Designing an antibody Fv against a START-like domain-containing protein

The surface this antibody covers joins a hairpin of strands, with exposed backbone and acidic side chains, to a helix that mixes glutamates with hydrophobic residues. It belongs to a START-like domain-containing protein from Candidatus Karelsulcia muelleri. Every structure here, and every verdict on whether binding rises, falls or holds, is computed rather than measured.

The target sequence is: MREKINFEFRMNSSIKILYNYISAPANMTEWFADNVIYLSNRYIFTWNGYEETCFLIKKKTDKYVRYRWEQDIDNLYYFELFLEKEKFTKNIYLIITDFAKKNEIEESKMWWENKIKILRKLLRL

The starting antibody is: VH: QVQLVQSGAEVKKPGSSVKVSCKASGGTLDRQAFHWVRQAPGQGLEWIGRISSRYRDANYNQKFKGRATITADKSTSTAYMELSSLRSEDTAVYYCARAQRPKFAYKTYWGQGTLVTVSS VL: QIQLTQSPSSLSASVGDRVTITCSASSSEFLIYWYQQKPGKAPKAWIYYGKFLYSGVPSRFSGSGSGTDYTLTISSLQPEDFATYYCQQNYKSSWTFGGGTKVEIK

Predicted structure:
């Protein structure tokens, strides 16, 4: 049984740029996976030479994308990358929703933190 | 349980080639990469390259580019590493390795190693 | 061009000693793995993400660090811990190993 988890990261980039980095295969290859291709209505992500297939199940341009792993096609688990511009400060946040078993939450957090670190480094340019 | 069984030890002359095999069994085999690593006597681990079994997309350590060729046969779940223009410094144990598929914590499994001795 | 520098290259210690091994990366942003290798054997996966023990690894082992600097610690060295320990990164599905640290029991 997996629990819903959320991580929030402040980003130093525009919503429009960030949306490309959370949705476009070419941009996601720079930070999210070692390789990303779109083939036959599927996103294929590669880590350590290992392929993971995802479906894009919902999106809203300049706001969010929601993905579902192929193995989760018959259940409600997903991961979501959500962009929010804070009303008062105008700070931009990337909010990640994921699902993990209780004993895997810390591992999941470290994985996402590592990916965001890579993304932040790319965007400083 | 992923098991990797490699071909037996080989003795080769300088200038020749060697081809080492690595057969995988157990686990999910159709989306996996095979990595090759060598270790000269008394030395550290040195990555040679990898191949994705599904797309046959090989990638190499620049040191070995031009001499190493990594291939795979999906039907037998077997990867191959061929090293050409052998020199005495290529004497090493050659390992194949694979990662098993957990979402966040890939565990690497290694073959038993294949000793390749290059001598005149 | 990731380089991993391990220190020390070798050490000798007594049973019961606390042992610390370091791994420094030439760049940050990537998690590291630790492997244990005994003479004549293939390496074994030991620690992932610089911190988490694989199943079956004794609890006397621990990992810490982040960014570019990581440590592996053995809180009370045992005779079966005689081995060489390697750190590793797998950036873009390309592997880089540290030079290894050989731990010898006095």
């Amino acid at each position: 049984m997996r629990e819903k988890i959320n991580f929030e990261f402040r980003m130093n980039s525009s919503i429009k740029i960030l949306y490309n980095y959370i949705s476009a295969p070419a941009n996601m290859t720079e930070w999210f996976a070692d390789n990303v291709i779109y083939l036959s209505n599927r996103y294929i992500f590669t880590w350590n030479g290992y392929e993971e297939t995802c479906f894009l199940i919902k999106k809203k341009t300049d706001k969010y994308v929601r993905y579902r792993w192929e193995q989760d096609i018959d259940n409600l688990y997903y991961f979501e990358l959500f962009l929010e511009k804070e009303k008062f400060t105008k700070n931009i946040y990337l909010i990640i929703t994921d699902f993990a078993k209780k004993n895997e939450i810390e591992e999941s957090k470290m994985w996402w933190e590592n990916k965001i670190k890579i993304l932040r480094k790319l965007l400083r340019l | 349980q992923v098991q990797l069984v490699q071909s037996g030890a080989e003795v080769k002359k300088p200038g020749s080639s060697v081809k080492v095999s690595c057969k995988a069994s157990g686990g999910t085999l159709d989306r996996q990469a095979f990595h090759w690593v060598r270790q000269a006597p008394g030395q550290g681990l040195e990555w040679i390259g990898r191949i994705s079994s599904r797309y046959r997309d090989a990638n190499y350590n620049q040191k070995f580019k031009g001499r190493a060729t990594i291939t795979a046969d999906k039907s037998t779940s077997t990867a191959y590493m061929e090293l050409s223009s052998l020199r005495s410094e290529d004497t090493a144990v050659y390992y194949c390795a694979r990662a098993q598929r957990p979402k966040f914590a890939y565990k690497t499994y290694w073959g038993q190693g294949t000793l390749v001795t290059v001598s005149s | 061009q990731i380089q991993l520098t391990q220190s020390p290259s070798s050490l000798s210690a007594s049973v019961g000693d606390r042992v610390t091994i370091t791994c420094s990366a030439s760049s940050s942003e990537f998690l590291i793995y630790w492997y244990q290798q005994k003479p004549g054997k293939a390496p074994k996966a030991w620690i992932y993400y610089g911190k988490f023990l694989y199943s079956g690894v004794p609890s006397r082992f621990s990992g810490s660090g982040s960014g570019t600097d990581y440590t592996l610690t053995i809180s009370s060295l045992q005779p079966e811990d005689f081995a060489t320990y390697y750190c590793q990164q797998n950036y873009k599905s390309s592997w880089t190993f540290g030079g290894g640290t050989k731990v010898e029991i006095k």

Binder residues are marked HC for the heavy chain or LC for the light chain, and unmarked residues belong to the target. Numbering is sequential along each chain. Each candidate is made from the parent, the best design so far.

Will LC Y49R let the binder engage the target more strongly? No, far less strongly, by prediction. In the parent, this CDR-L2 tyrosine lies against target M110 and W111. With arginine, the binder cannot be placed reliably, so its new contacts are unknown. A flexible, charged side chain is plausibly a poor substitute for a ring on this hydrophobic patch.

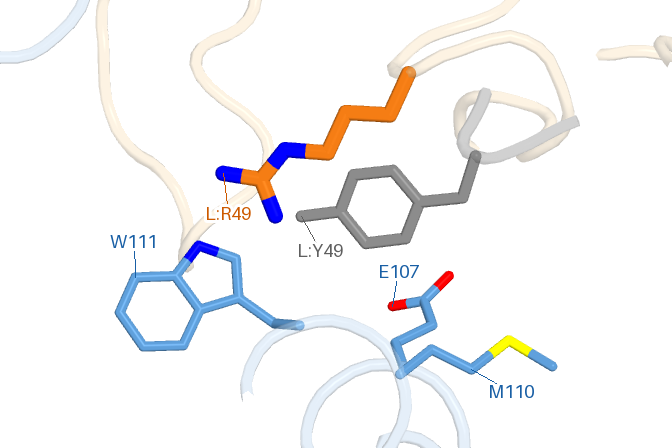
LC Y49R beside target E107, M110 and W111, with the old side chain gray, the new one orange and target residues blue. The close-ups each come from a single predicted structure, whose polar contacts are dashed; a bond that most other predictions lack is treated as absent in the text.

What is the expected binding outcome of HC K103N with HC F104Y? Probably unchanged binding, so the parent stays. In CDR-H3, asparagine gives up the lysine's salt bridge to target D98. The tyrosine keeps the phenylalanine's contacts with S108 and W111, reaches E107 and hydrogen bonds to D98. One replacement may offset the other.

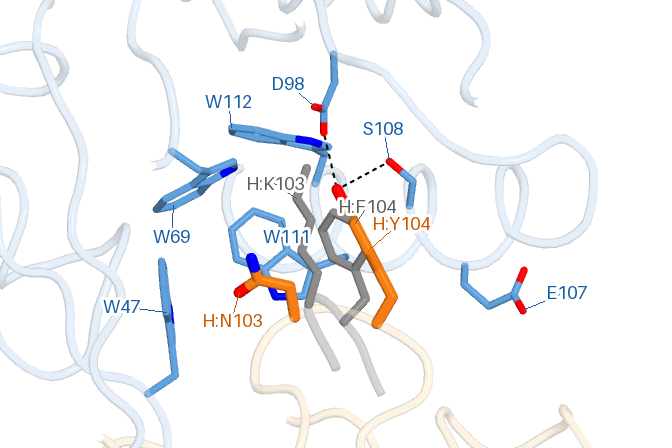
HC K103N and HC F104Y near target D98, E107, S108 and W111.

Were the binder to carry HC Q32A, how would it fare relative to the parent? Likely better, and the replacement is carried forward. The CDR-H1 glutamine rests on target Y50, whereas alanine only grazes G49 and Y50. Nearby, HC A33 gains a backbone hydrogen bond with G49 and HC S53 bonds to E51, although HC H35 loses its bond to N48. The smaller side chain may let the loops settle closer to the hairpin.

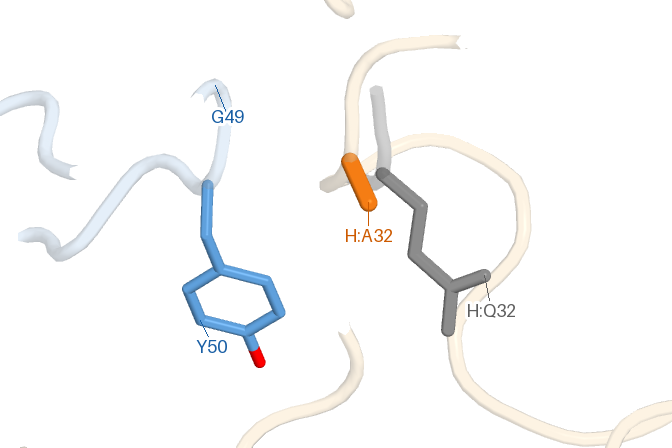
HC Q32A beside target G49 and Y50.

Say we engineer HC S52G and HC R54L into CDR-H2: gain, loss or no real change in binding? A predicted gain, and both join the parent. Glycine brushes target G49 and E51, where serine has no stable contact. Leucine gives up the arginine's salt bridge to E51 but still lies against it and adds a backbone hydrogen bond. Elsewhere, HC H35 regains N48 and HC R31 loses its salt bridge to E70. Close fit may matter more here than charge pairing, though neither replacement can be credited alone.

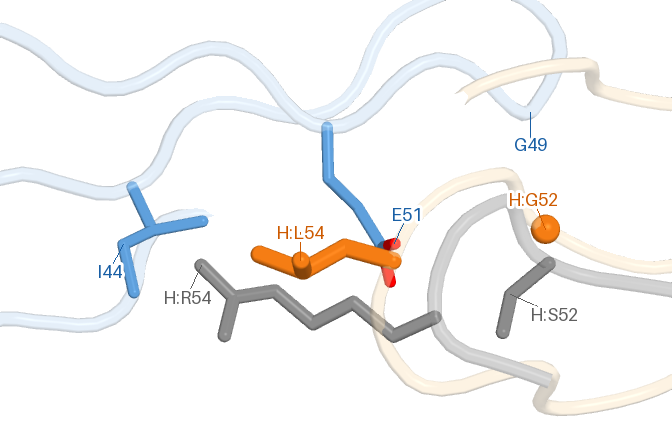
HC S52G and HC R54L near target I44, G49 and E51, with the old binder laid onto the new pose.

With HC Y55L, HC Q100G and HC F104Y, does the binder become less sticky toward the target? Yes, it is predicted to be less sticky. The CDR-H2 leucine keeps the tyrosine's contacts with target I44 and E51 and adds a backbone bond to E51. HC position 100 only skims Y50 either way. The new CDR-H3 tyrosine leaves S108 for E104 and the backbone of F99, while HC H35 loses N48. These mixed changes single out no culprit.

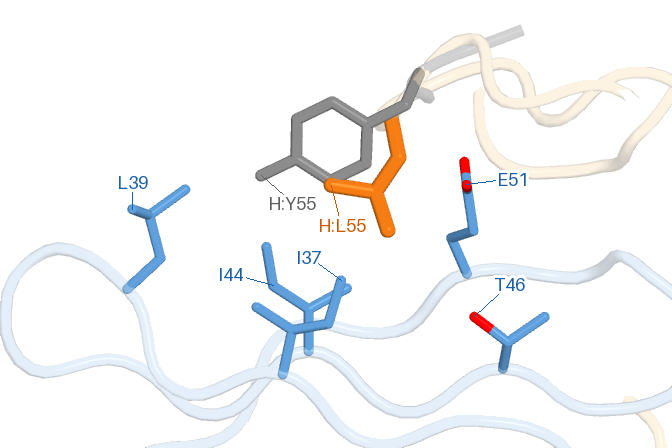
HC Y55L near target I37, I44 and E51.

Will HC S53L with LC L31F make the binder engage more strongly? No, the prediction is much weaker binding. The CDR-H2 serine nestles against target Y50 and hydrogen bonds with G49 and E51, while leucine holds no lasting contact. In CDR-L1, phenylalanine extends the leucine's contact with N114 to M110 and W111. Losing the hairpin bonds is a likely cost, although the larger ring may also contribute.

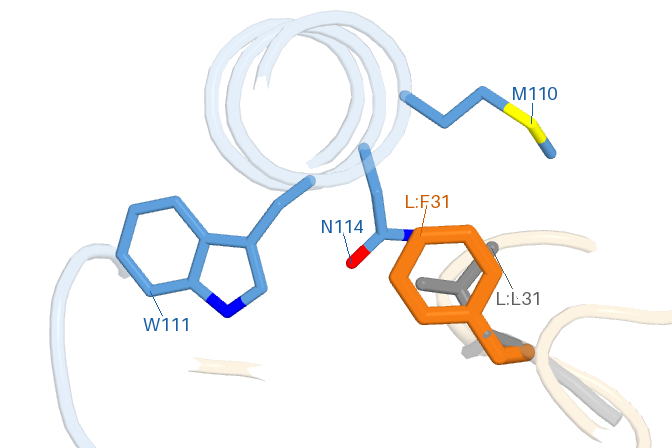
LC L31F beside target M110, W111 and N114.

What should we expect from HC R31K, HC Y55L and HC K103T together? Probably improved binding, and this candidate becomes the parent. Where the CDR-H1 arginine bonds to the backbone of target E51, lysine pairs with it backbone to backbone and leans on Y50. HC T28 and HC A32 also gain contact with Y50. Leucine trades the tyrosine's I44 contact for a backbone bond to E51, and threonine drops the D98 salt bridge, scarcely reaching E104. A closer grip on the hairpin may explain the gain, but HC Y55L also appears in a losing candidate, so its own effect is unclear.

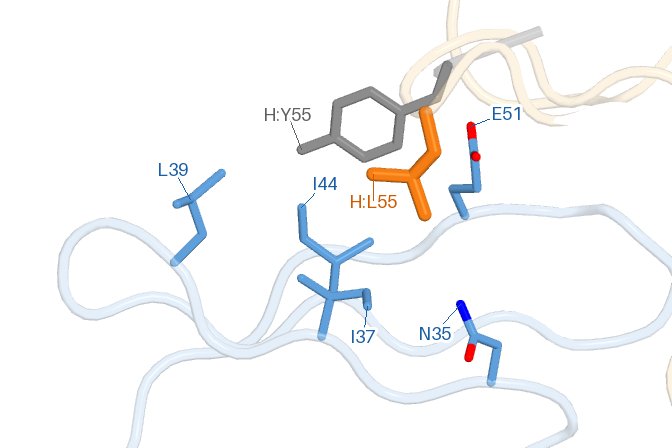
HC Y55L near target N35, I37, I44 and E51.

Were the binder to carry LC S93R, how would it compare with this parent? Likely far worse. The CDR-L3 serine hydrogen bonds to target D34 and to the backbone of N48 and G49 at the hairpin's turn. Arginine loses that network and lies against T46 instead. Although D34 is acidic, the site seems to need a small hydroxyl group more than a positive charge.

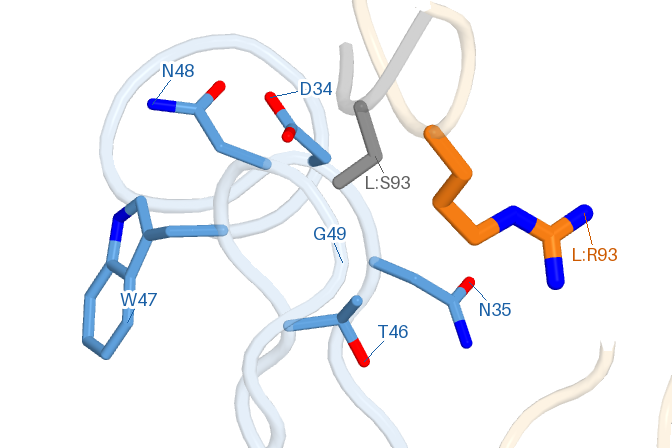
LC S93R among target D34, T46, N48 and G49.

Say we put LC E29S into the binder: gain, loss or no real change? A large predicted loss. This CDR-L1 glutamate forms a salt bridge with target K121, lies along I118 and bonds to N114 through its backbone. Serine makes only glancing contact with them, probably lacking both the length and the charge to hold this end of the helix.

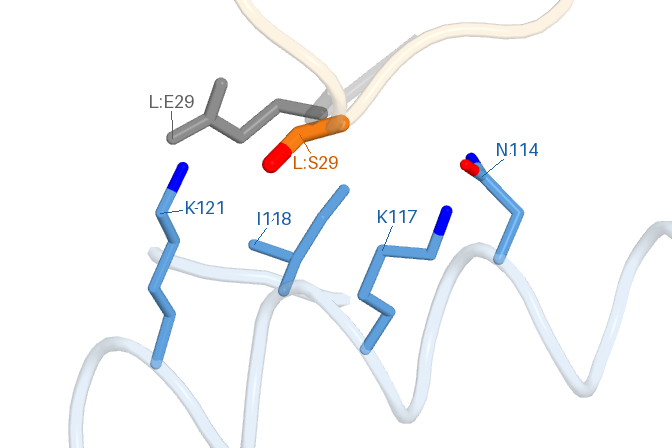
LC E29S near target N114, I118 and K121.

With HC L54K, HC F104M and LC Y49L, does the binder become less sticky? Yes, much less sticky in the prediction. Lysine makes a salt bridge to target E51 but loses the leucine's backbone bond and I44 contact. Methionine keeps the phenylalanine's contacts with E107, S108 and W111 but releases E104. The light-chain leucine hardly reaches E107 and M110 and loses W111. That fits a need for a ring at LC position 49, though the blame cannot be divided here.

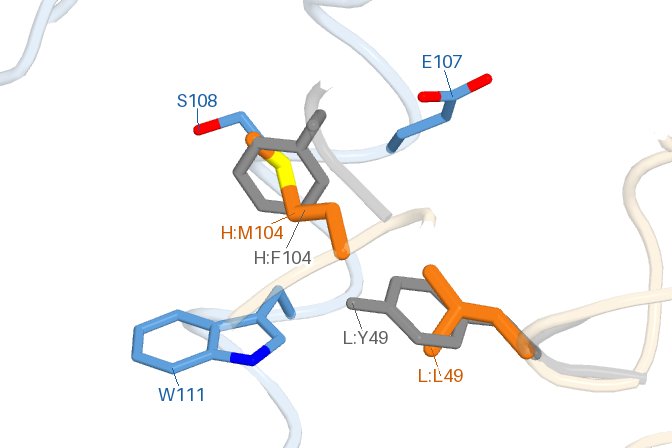
HC F104M and LC Y49L near target E107, S108 and W111, with the old binder laid onto the new pose.

Will LC Y48M with LC S93R let the binder hold the target more strongly? No, it is expected to hold far less strongly. Methionine removes a framework tyrosine that touches and hydrogen bonds to target E107, and arginine again displaces the serine bonded to D34, N48 and G49. No dependable structure emerges to show new contacts. Since LC S93R is very damaging alone, this says little about LC Y48M.

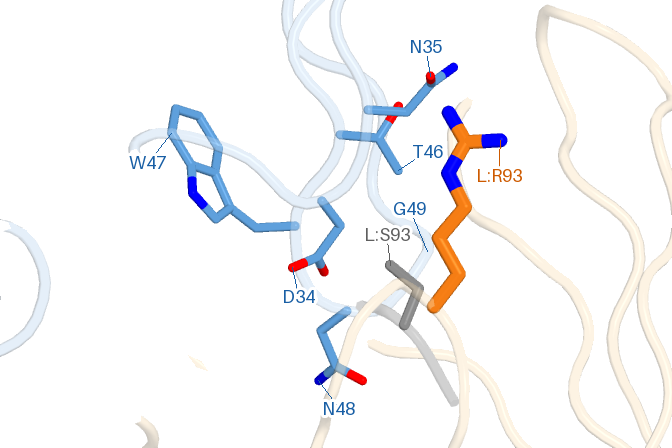
LC S93R near target D34, N48 and G49, with the candidate laid onto the parent's pose.

What is the expected outcome of HC A33Q with HC Y106W? Probably greatly diminished binding. The CDR-H1 glutamine keeps the alanine's hold on target G49 and also touches E51. In CDR-H3, tryptophan still covers W47 and Y50 and adds N48, but loses the tyrosine's hydrogen bond to E52. The salt bridge from HC R101 to E52 goes too. Extra bulk apparently does not repay the lost polar contacts.

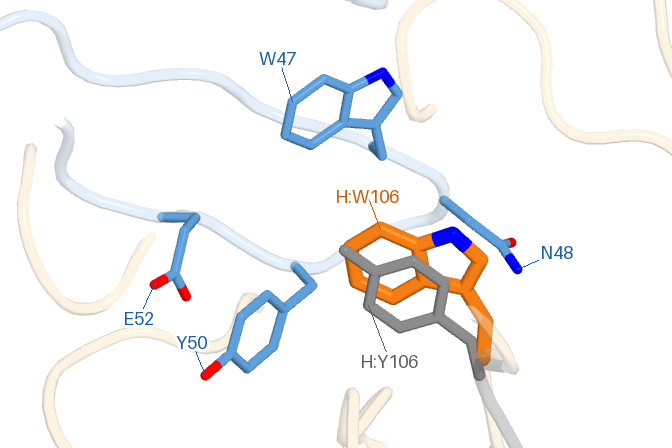
HC Y106W beside target W47, N48, Y50 and E52.

Were the binder to carry LC F52L, how would it fare? Likely far worse than the parent. The CDR-L2 phenylalanine spans target E106, E107 and M110, and leucine no longer reaches E106. Farther off, LC Y91 loses I118 and LC K92 loses its backbone bond to D34, while CDR-H3 gains backbone bonds to E107. The ring may help seat the light chain, since the local change alone hardly explains so large a drop.

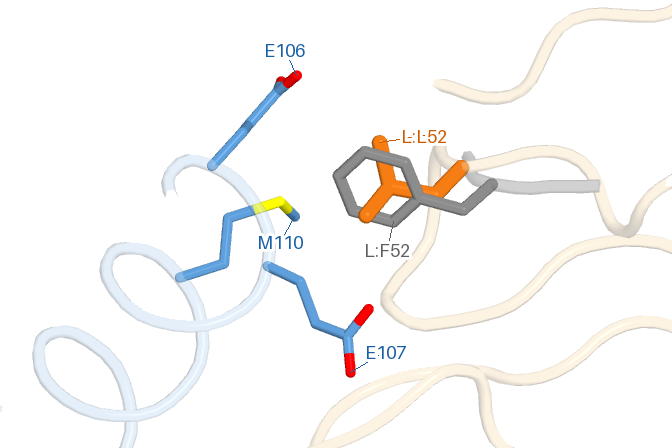
LC F52L beside target E106, E107 and M110.

Say we introduce HC T28D, LC F30S and LC F52W: gain, loss or no real change? A large computed loss. In CDR-H1, aspartate loses the threonine's hydrogen bond and close contact with target Y50. LC position 30 only brushes N114 in either form, and tryptophan covers the same helix residues as LC F52. Elsewhere, HC F104 loses E104 and LC E29 loses I118. Added negative charge may suit this acidic surface poorly, but the contacts do not isolate a cause.

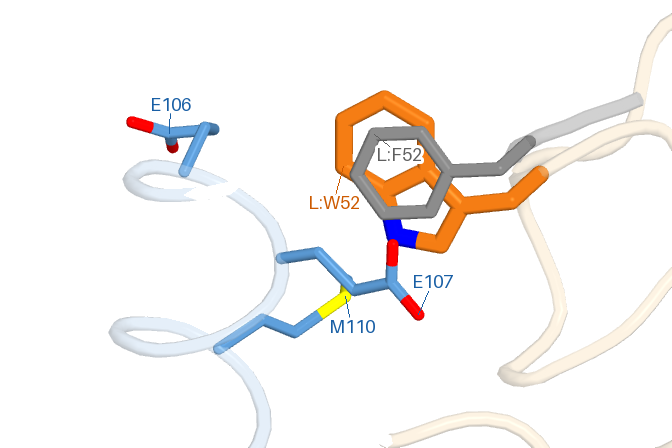
LC F52W beside target E106, E107 and M110.

With HC L54K, HC T103N and HC F104L, does the binder lose stickiness? Yes, it is modelled as less sticky. Lysine touches target E51 without the leucine's backbone bond or I44 contact, and its CDR-H2 neighbours lose their backbone bonds to E51 as well. Asparagine loses the threonine's faint contact with E104. The new leucine touches only E104, where phenylalanine also covers E107, S108 and W111. Both hairpin and helix seem more loosely held.

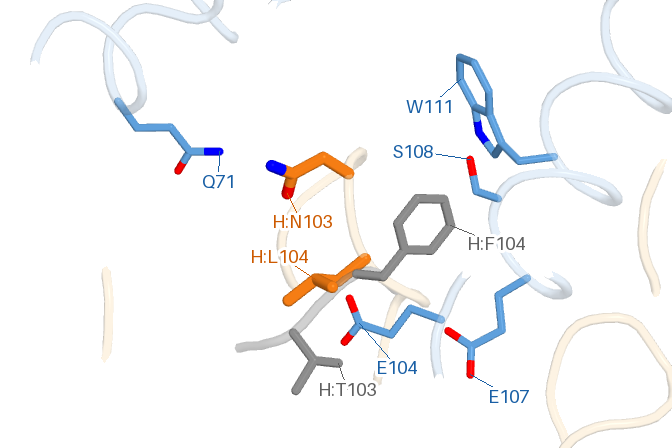
HC T103N and HC F104L near target E104, E107, S108 and W111.

Will HC Y106F with LC L31I let the binder engage more strongly? No, far less strongly, as computed. Lacking the hydroxyl, the CDR-H3 ring loses its bond to target E52 and shifts from W47 and Y50 to N48. HC R101 again loses its salt bridge to E52. Isoleucine touches N114 as leucine does, so suspicion falls on the missing hydroxyl, though that replacement is not tested alone.

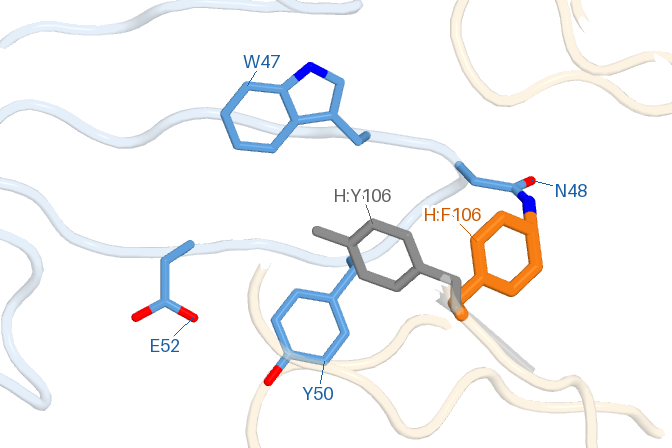
HC Y106F beside target W47, N48, Y50 and E52.

The best design overall carries HC R31K, HC Q32A, HC S52G, HC R54L, HC Y55L and HC K103T, with the light chain unchanged. It is predicted to bind far better than the starting antibody, and its interface is modelled with confidence.

Its sequence is: VH: QVQLVQSGAEVKKPGSSVKVSCKASGGTLDKAAFHWVRQAPGQGLEWIGRIGSLLRDANYNQKFKGRATITADKSTSTAYMELSSLRSEDTAVYYCARAQRPTFAYKTYWGQGTLVTVSS VL: QIQLTQSPSSLSASVGDRVTITCSASSSEFLIYWYQQKPGKAPKAWIYYGKFLYSGVPSRFSGSGSGTDYTLTISSLQPEDFATYYCQQNYKSSWTFGGGTKVEIK

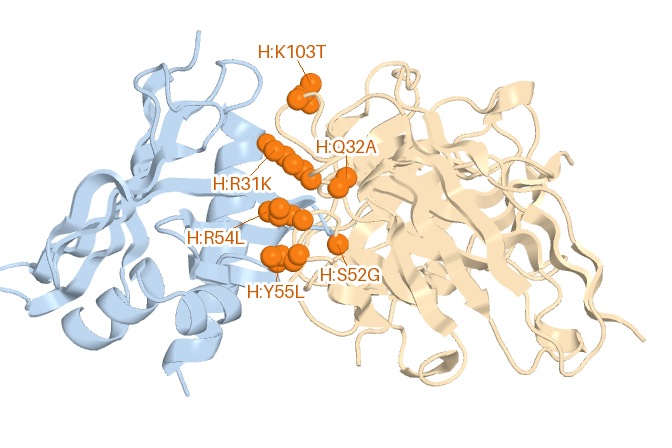
The whole final complex, with the target pale blue, the binder pale orange and side chains that differ from the start as orange spheres.

Along the target's hairpin, the predictions favor heavy-chain loops that come close enough to make backbone hydrogen bonds with G49 and E51. Alanine at HC 32 is the clearest case. Glycine at HC 52, serine at HC 53, leucines at HC 54 and HC 55, and HC T28 and HC K31 beside Y50 are supported only in combinations. The predictions also favor well-placed hydroxyls: LC S93 between D34 and the turn, and probably HC Y106, which holds E52 alongside HC R101.

Along the helix, they favor aromatic rings at LC Y49, LC F52 and probably HC F104, covering the surface around E107, M110 and W111, with the long acidic LC E29 reaching K121. They disfavor arginine at LC 49 or LC 93, smaller side chains at LC 29 or LC 52, and, less certainly, added bulk against the hairpin. Salt bridges are not worth chasing for their own sake, since those to E51, E70 and D98 all disappear as predicted binding improves.